Target, the cyclic-phosphate processing Receiver domain-containing protein from Flavobacteriales: MKKTPPSYLFLDDLRIPSEAYSYPFNPIFLEKDWIIVCSYSEFVEWITQNGLPDCVSFDHDLSDVESLQEKTGFDCANWLVEYCMDNRLDCPAFYCHSMNPVGKSKILGLLMQFKSFQKSQ

Starting antibody Fv, numbered sequentially along each chain: VH: EVKLLESGGGLVQPGGSQKLSCAASGFTVGEDGMSWVRQAPGKGLEWIGEIEPYIDLVNYTPSLKDKFIISRDNAKNTLYLQMSKVRSEDTALYYCARSYKKRMDYWGQGTTLTVSS VL: DIVMTQAAFSNPVTLGTSASISCRSSKSLPPKISRRRLYWYLQKPGQSPQLLIYQGSKLASGVPDRFSSSGSGTDFTLRISRVEAEDVGVYYCAQLHNNVITFGGGTKLEIK

Modelled complex:
């Protein structure tokens, strides 16, 4: 079995991980080599091409996508859940670095519920 | 629709303190980023700082951090800029702006602070 | 600390021709990231600043498509095709780094 290094995916259309360090305050944003994806499309393409990351940190508000319809970090989290279910993969570790408290609650709520569902199987 | 009106400028003595206000209408101050930018006479724009939406986290230009305090009062829909130990170099037109993802898309007309010599 | 460098004046342009305004950042970031953190503002004589371009290439509401921006890394250019008399003013670039916005010194567009 070939061993690959852990992959850390950072979803944000504007910021880099060091700028998320101050809120939420978490040293992981300075300590890991994060791969930055800037849109729903990039998020989906990266995971489809590279497989499930070991960790994802989500922003919610992804404003300037090239599609006709703006998708959010919550849409990315929904897609991730479906990807894991379709491929029988465990939910990765996750964080949410969004400043939007409603969006943060939606993302974390979804992923915590999915992780709980998987444990009961 | 969106309107921003700065006030509280005028003449102040060196070493004094001043508090500028920005009254907002057409949106809720606490739900957007709010910025202060100044422009000394004949000079360019200088970003002072921005209070983040939803929380009381303020980012300042590092060289200005100890001079200025940005705050807001959501009940009054008003942004504030408190300054201390003013010097002649603080003479400027002070703008407030609404921002979304760091783009300042609506600006007030500004209020002039003049520090006497 | 970022420094954004602009020439104080553009070359004077004839109405209806193209103008270019350059901006250089002292901070090198990966090209894709640096482009998304660049903004352009116009201050017309006697007016408050107005946003022209955000996140490197997006036009603000009401800005005509004869305005465009290009560049990445440290070098950025605002292009104005078919310059009109109403385009007179000072153009500022700005870049986001470490949650701080830094303006360039501004470039005054002059018409012959």
């Amino acid at each position: 079995m070939k061993k690959t290094p852990p992959s850390y995916l950072f979803l944000d259309d504007l910021r880099i991980p060091s700028e998320a360090y101050s809120y939420p305050f978490n040293p992981i944003f300075l300590e890991k080599d994060w791969i930055i994806v800037c849109s729903y499309s990039e998020f989906v393409e990266w995971i489809t091409q590279n497989g499930l990351p070991d960790c994802v940190s989500f922003d919610h508000d992804l404003s300037d996508v090239e599609s006709l319809q703006e998708k959010t970090g919550f849409d990315c989290a929904n897609w991730l859940v479906e990807y894991c279910m379709d491929n029988r993969l465990d939910c990765p570790a996750f964080y949410c670095h969004s400043m939007n408290p409603v969006g943060k609650s939606k993302i974390l709520g979804l992923l915590m519920q999915f992780k709980s569902f998987q444990k009961s199987q | 629709e969106v309107k921003l009106l700065e006030s509280g400028g005028g003449l102040v003595q060196p070493g004094g303190s001043q508090k500028l206000s920005c009254a907002a209408s057409g949106f809720t101050v606490g739900e957007d980023g709010m910025s202060w930018v100044r422009q000394a006479p004949g000079k360019g724009l200088e970003w002072i700082g921005e209070i983040e939406p939803y929380i009381d986290l303020v980012n300042y230009t590092p060289s200005l951090k100890d001079k200025f305090i940005i705050s807001r009062d959501n009940a009054k829909n008003t942004l504030y800029l408190q300054m201390s130990k003013v010097r002649s170099e603080d003479t400027a037109l002070y703008y407030c702006a609404r921002s979304y993802k760091k783009r300042m898309d609506y600006w007030g007309q500004g209020t002039t602070l003049t520090v006497s010599s | 600390d970022i420094v954004m460098t602009q020439a104080a004046f553009s070359n004077p342009v004839t109405l209806g021709t193209s103008a270019s305004i350059s901006c250089r950042s002292s901070k090198s970031l990966p090209p894709k990231i640096s482009r998304r953190r660049l903004y352009w503002y116009l201050q017309k004589p006697g007016q408050s600043p107005q946003l022209l371009i955000y996140q490197g290439s997006k036009l603000a509401s009401g800005v005509p498509d004869r305005f465009s921006s290009s560049g990445s890394g440290t070098d950025f250019t605002l292009r104005i095709s078919r310059v009109e008399a109403e385009d007179v003013g000072v153009y500022y670039c700005a870049q986001l780094h470490n949650n701080v916005i830094t303006f360039g010194g501004g470039t005054k567009l002059e018409i012959k």

All structures and binding outcomes here are model predictions, and experiments might show something different.

Round 1 combined H:E52D, H:R103D, L:Y54R and L:N98D, and predicted binding was greatly reduced. (H: and L: mark the antibody's heavy and light chains, and unprefixed residues belong to the target.) In the starting design, H:Glu52 lay against Met99, and the backbone of L:Asn98 hydrogen-bonded to Glu19. Asp64 formed a salt bridge with H:Arg103 and a hydrogen bond with L:Tyr54. The variant could not be placed reliably on the target, so its new contacts were unknown. Putting a negative charge where an arginine had paired with Asp64 was one plausible cause.

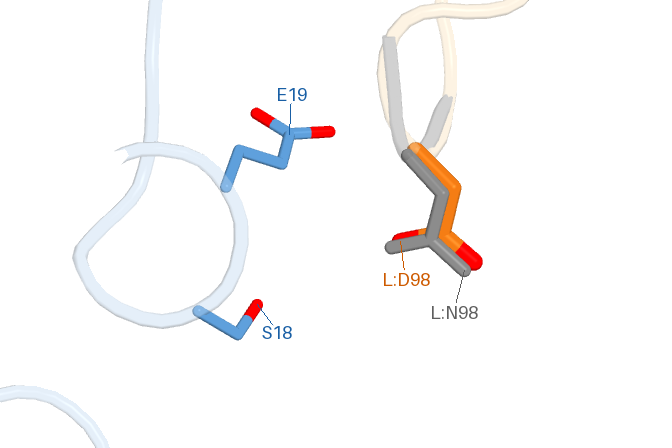
The L:N98D edit is shown near Ser18 and Glu19, with the old side chain gray, the new one orange and target residues blue. These views use one predicted model apiece and draw its polar contacts as dashes; the text follows the consensus of the predictions, so the two can differ.

In round 2, L:R36F and L:N99R sharply reduced predicted binding. L:Arg36 had rested against Cys38, and L:Asn99 against Glu19. An arginine near a glutamate might look attractive, but a salt bridge needs suitable geometry as well as opposite charges. No dependable binding arrangement emerged, and the loss could not be assigned to either edit.

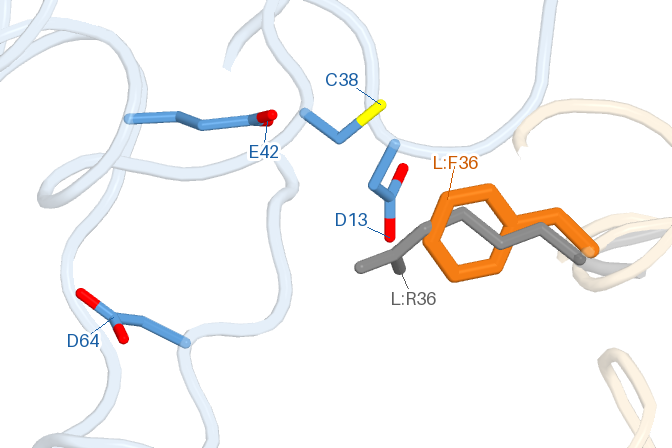
The L:R36F edit is shown with target residues Asp13, Cys38, Glu42 and Asp64.

Round 3 tried H:E52R, H:R103N, L:K32S and L:H97N, which left predicted binding much reduced. H:Glu52 had contacted Met99, while L:His97 had only grazed Glu19. The other edits removed the positive charges that had paired H:Arg103 with Asp64 and L:Lys32, which also touched Cys38, with Glu42. Short, neutral side chains cannot form such salt bridges, which may explain why the complex became too uncertain to interpret.

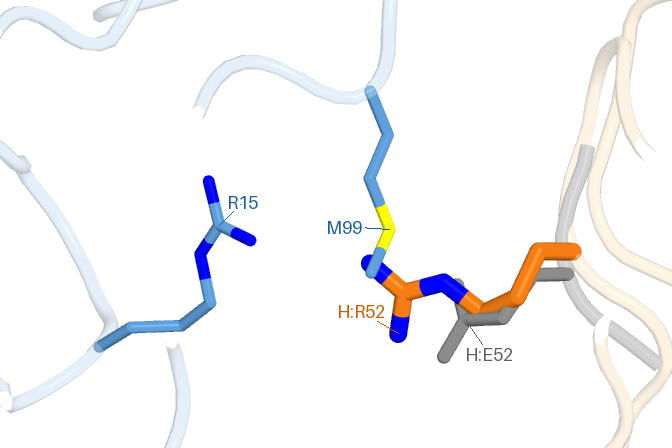
The H:E52R edit is shown with target residues Arg15 and Met99.

With H:R103I and L:L96I in round 4, predicted binding was reduced. Isoleucine offered no charge for Asp64, the partner of H:Arg103. At L:96 it kept the hydrophobic character of the leucine that had touched Leu14, but it branches closer to the backbone and may have fitted differently. Without a trustworthy model of the complex, these effects could not be separated.

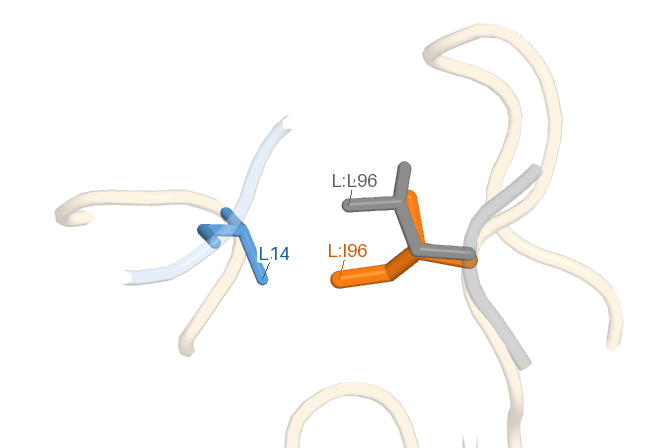
The L:L96I edit is shown beside target Leu14.

Round 5 paired H:R103F with L:N99Q, and predicted binding was heavily reduced. Phenylalanine could not reproduce the salt bridge to Asp64, and glutamine lengthened the amide side chain that had sat against Glu19. Either might have disturbed the fit, but the variant's position on the target remained unresolved.

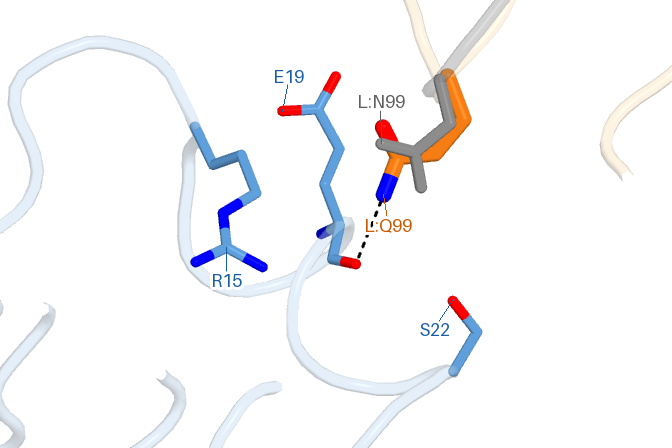
The L:N99Q edit is shown with target residues Arg15, Glu19 and Ser22.

In round 6, H:K101T, H:R103K, L:Y39K and L:Y54F greatly reduced predicted binding, so the starting sequence remained the best design so far. H:Lys101 had reached into an acidic patch, forming salt bridges with Asp13 and Asp59 and lying against Asp61, whose backbone it hydrogen-bonded. Threonine has neither that reach nor that charge. L:Y54F removed the hydroxyl available to Asp64, and L:Y39K put a charge where tyrosine had brushed the hydrophobic Leu14. Keeping a positive charge at H:103 did not preserve a credible complex amid these changes.

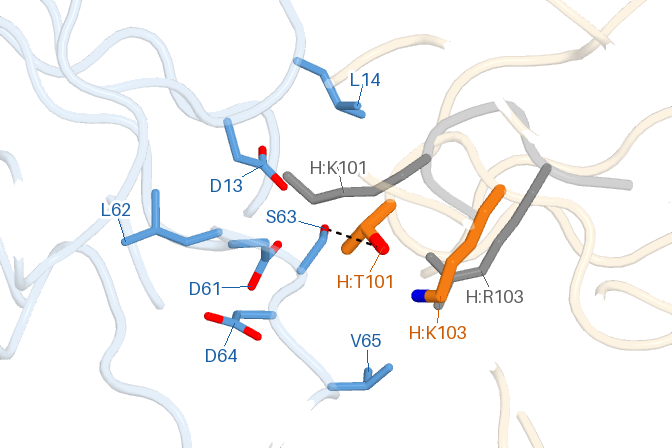
The H:K101T and H:R103K edits are shown with target residues Asp13, Leu14, Asp61, Leu62, Ser63, Asp64 and Val65.

Round 7 introduced H:I55T and L:Y39F, and predicted binding was improved. H:Ile55 had touched Tyr23 and Met99, whereas the smaller, similarly branched threonine kept only Tyr23. L:Phe39 grazed Leu14 as the tyrosine had, though without a hydroxyl it may have suited that nonpolar neighbour better. Elsewhere, L:Gln55 gained a hydrogen bond to the backbone of Asp13, and H:Tyr54 lost contact with Asn100. The new bond may have helped, but neither edit was tested alone. Both were carried forward in the new best design so far.

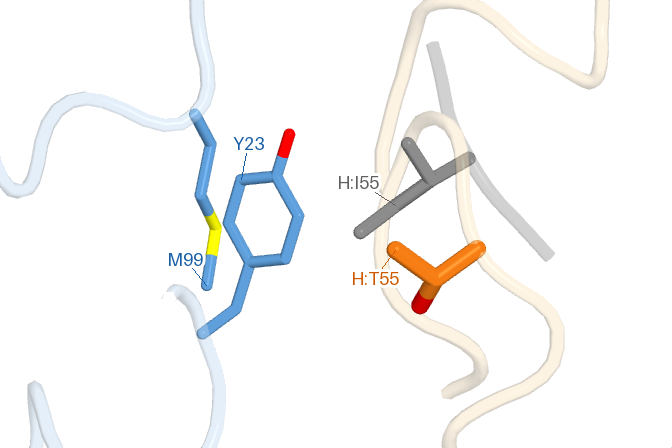
The H:I55T edit is shown with target residues Tyr23 and Met99.

Round 8 made H:Y54L and L:Y54L, and predicted binding was reduced relative to that design. H:Tyr54 had lain against Pro101, while leucine only skimmed Pro101 and Met99. Aromatic rings often stack well against proline, so losing the flat ring was a reasonable explanation. At L:54, the tyrosine no longer had a stable target contact in the best design so far, and leucine made none either.

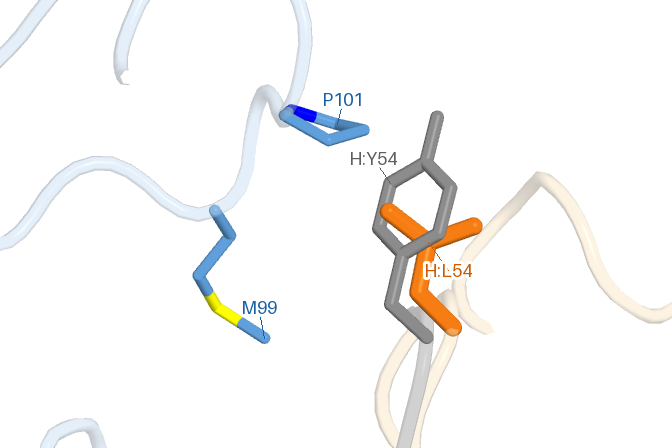
The H:Y54L edit is shown with target residues Met99 and Pro101.

After H:D32Y and L:L96F in round 9, predicted binding was improved. L:Phe96 kept the contact that leucine had made with Leu14, and its larger ring may have covered that side chain more fully. Neither residue at H:32 engaged the target consistently, although replacing aspartate removed a negative charge from an antibody facing an acidic surface. The bond between L:Gln55 and the Asp13 backbone disappeared, so the contacts alone did not explain the gain. Both edits joined the best design so far.

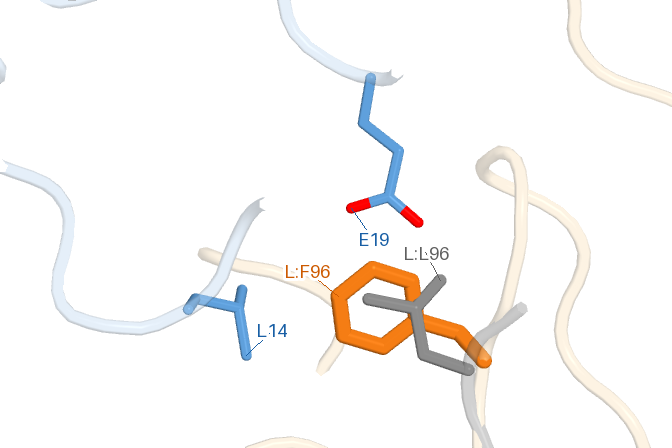
The L:L96F edit is shown with target residues Leu14 and Glu19.

Round 10 brought together H:P53V, H:L57D, H:K102D and L:R37T, and predicted binding was severely reduced. H:Pro53 had contacted Met99, H:Leu57 had touched Ser22, and H:Lys102 had lain along Leu14. The aspartates replaced long carbon-rich side chains with short acidic ones, and threonine could not maintain the salt bridge from L:Arg37 to Glu19. Poorer packing and charge matching were both possible, but no reliable complex was available to distinguish them.

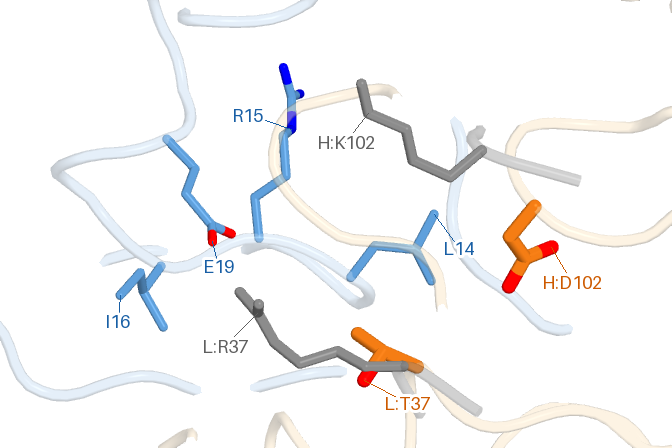
The L:R37T and H:K102D edits are shown with target residues Leu14, Arg15, Ile16 and Glu19.

In round 11, H:Y54K, H:L57G, L:R37G and L:N99T also left predicted binding far reduced. Lysine replaced the ring that had met Met99 and Pro101, and the glycines removed the side chains facing Ser22 and Glu19. Threonine altered another contact with Glu19, that of L:Asn99. How this variant would sit was unclear, perhaps because so much of the contact surface had changed at once.

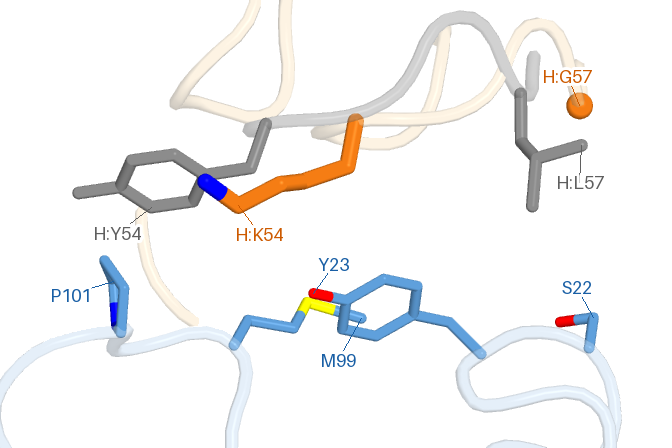
The H:Y54K and H:L57G edits are shown with target residues Ser22, Tyr23, Met99 and Pro101.

Round 12 tested L:K32S and L:R37P, which markedly reduced predicted binding. L:Lys32 had hydrogen-bonded to the backbone of Ile36, touched Cys38 and formed a salt bridge with Glu42, but serine made no lasting contact. L:Pro37 gave up the arginine's salt bridge with Glu19 and merely brushed Leu14. The antibody shifted on the target, and H:Tyr100 lost a hydrogen bond to Asp61. This suggested that the long basic side chains of the first light-chain binding loop helped hold the antibody in place, though proline may also have distorted the loop.

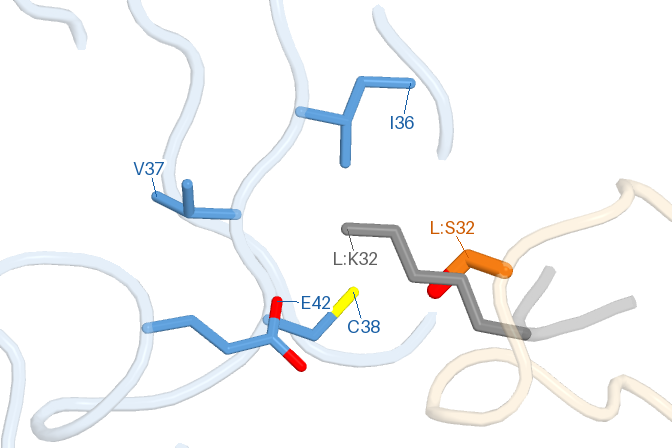
The L:K32S edit is shown with target residues Ile36, Val37, Cys38 and Glu42.

Round 13 combined L:P30E, L:R35L, L:L38I and L:N98D, and predicted binding was improved. Positions L:30, L:35 and L:38 had no persistent target contact before or after. L:Asp98 kept the hydrogen bond to Glu19, which came from its backbone and so did not require asparagine. Elsewhere, L:Gln55 regained its bond to the Asp13 backbone and L:Phe96 gained contact with Arg15. H:Glu52 lost a hydrogen bond to Ser22, and L:Lys32 lost contact with Cys38.

The benefit may have come indirectly from loop shape, and all four edits were carried forward. L:N98D had also been part of round 1, a reminder that a group's outcome does not judge each of its members.

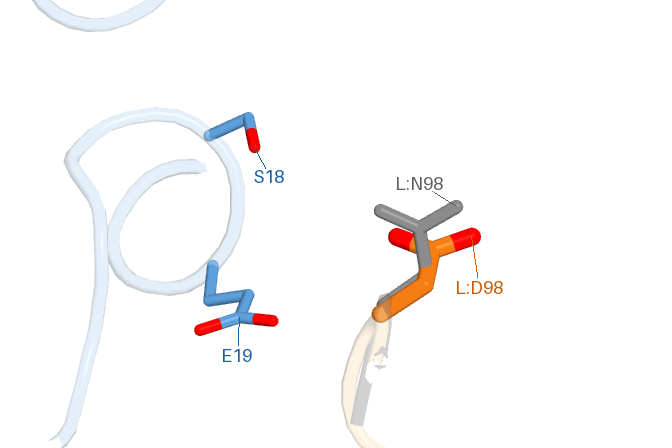
The L:N98D edit is shown with target residues Ser18 and Glu19.

With H:Y54G and L:N99S in round 14, predicted binding was strongly reduced. Glycine lost the contact that H:Tyr54 had made with Pro101. L:Asn99 had rested against Glu19 and hydrogen-bonded to its backbone, whereas the shorter serine only grazed Glu19 and Ser22. Both side chains appeared too small to reach their former partners well.

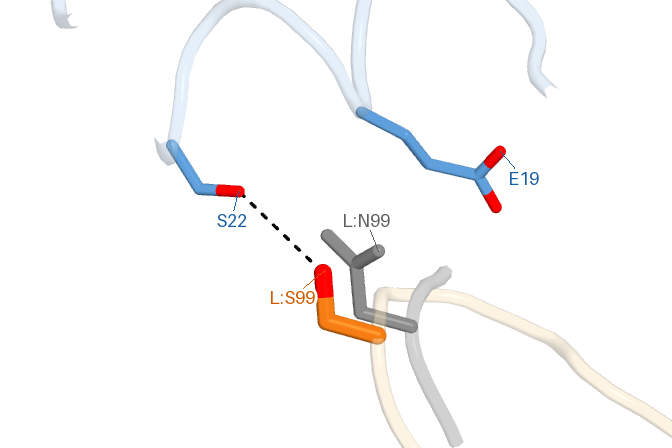
The L:N99S edit is shown with target residues Glu19 and Ser22.

Round 15 made H:P53L, H:T55S, L:D98K and L:N99K, and predicted binding was reduced. H:Leu53 still touched Met99, as proline had, but H:Glu52 no longer did. Serine, lacking threonine's methyl group, lost the contact with Tyr23. L:Lys98 retained the backbone bond to Glu19. L:Lys99 stayed against Glu19 but exchanged the hydrogen bond to its backbone for one to Ser22. Neither lysine formed a salt bridge, so the added charge apparently did not make up for the lost contacts.

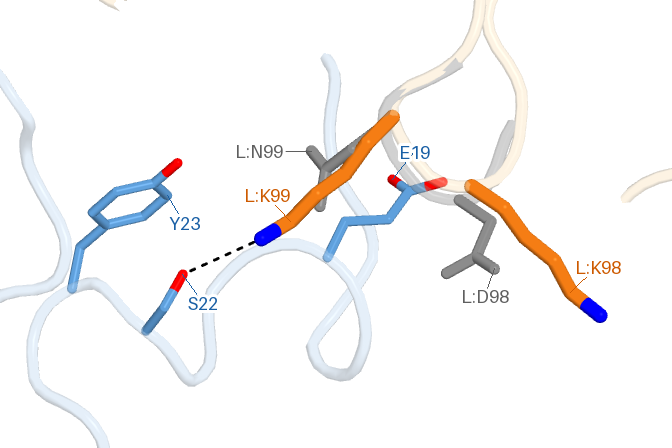
The L:N99K and L:D98K edits are shown with target residues Glu19, Ser22 and Tyr23.

The best design overall came from round 13 and carried H:D32Y, H:I55T, L:P30E, L:R35L, L:L38I, L:Y39F, L:L96F and L:N98D. Its predicted binding was greatly improved over the start, with moderate confidence in the modelled interface.

Final sequence: VH: EVKLLESGGGLVQPGGSQKLSCAASGFTVGEYGMSWVRQAPGKGLEWIGEIEPYTDLVNYTPSLKDKFIISRDNAKNTLYLQMSKVRSEDTALYYCARSYKKRMDYWGQGTTLTVSS VL: DIVMTQAAFSNPVTLGTSASISCRSSKSLEPKISLRRIFWYLQKPGQSPQLLIYQGSKLASGVPDRFSSSGSGTDFTLRISRVEAEDVGVYYCAQFHDNVITFGGGTKLEIK

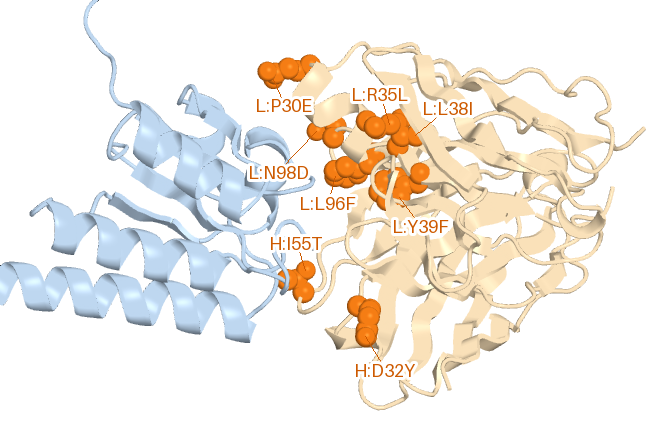
The whole final complex is shown with the target pale blue, the antibody pale orange and the side chains that differ from the start as orange spheres.

For this target, the predictions favored long basic side chains at particular acidic sites: H:Lys101 at Asp13, L:Arg37 at Glu19 and L:Lys32 at Glu42. These also hydrogen-bonded to the backbones of Asp61, Leu14 and Ile36, respectively. Polar support came from L:Gln55 at Asp13, and from L:Asn99 and the L:98 backbone at Glu19. For packing, the predictions favored aromatic rings at H:54 against Pro101 and at L:96 against Leu14, Arg15 and Glu19. H:Thr55 met Tyr23, H:Glu52 and H:Pro53 met Met99, H:Lys102 met Leu14, and L:Arg36 met Cys38.

The predictions argued against shortening or neutralizing the basic anchors, removing the H:54 ring, or replacing L:Asn99, even with a positive residue. Every variant that replaced H:Arg103 also fared worse, although its salt bridge with Asp64 was absent from the final interface. Because edits always came in groups, these preferences remained inferences, and they favored keeping the charged anchors while adjusting the packing and loop residues around them.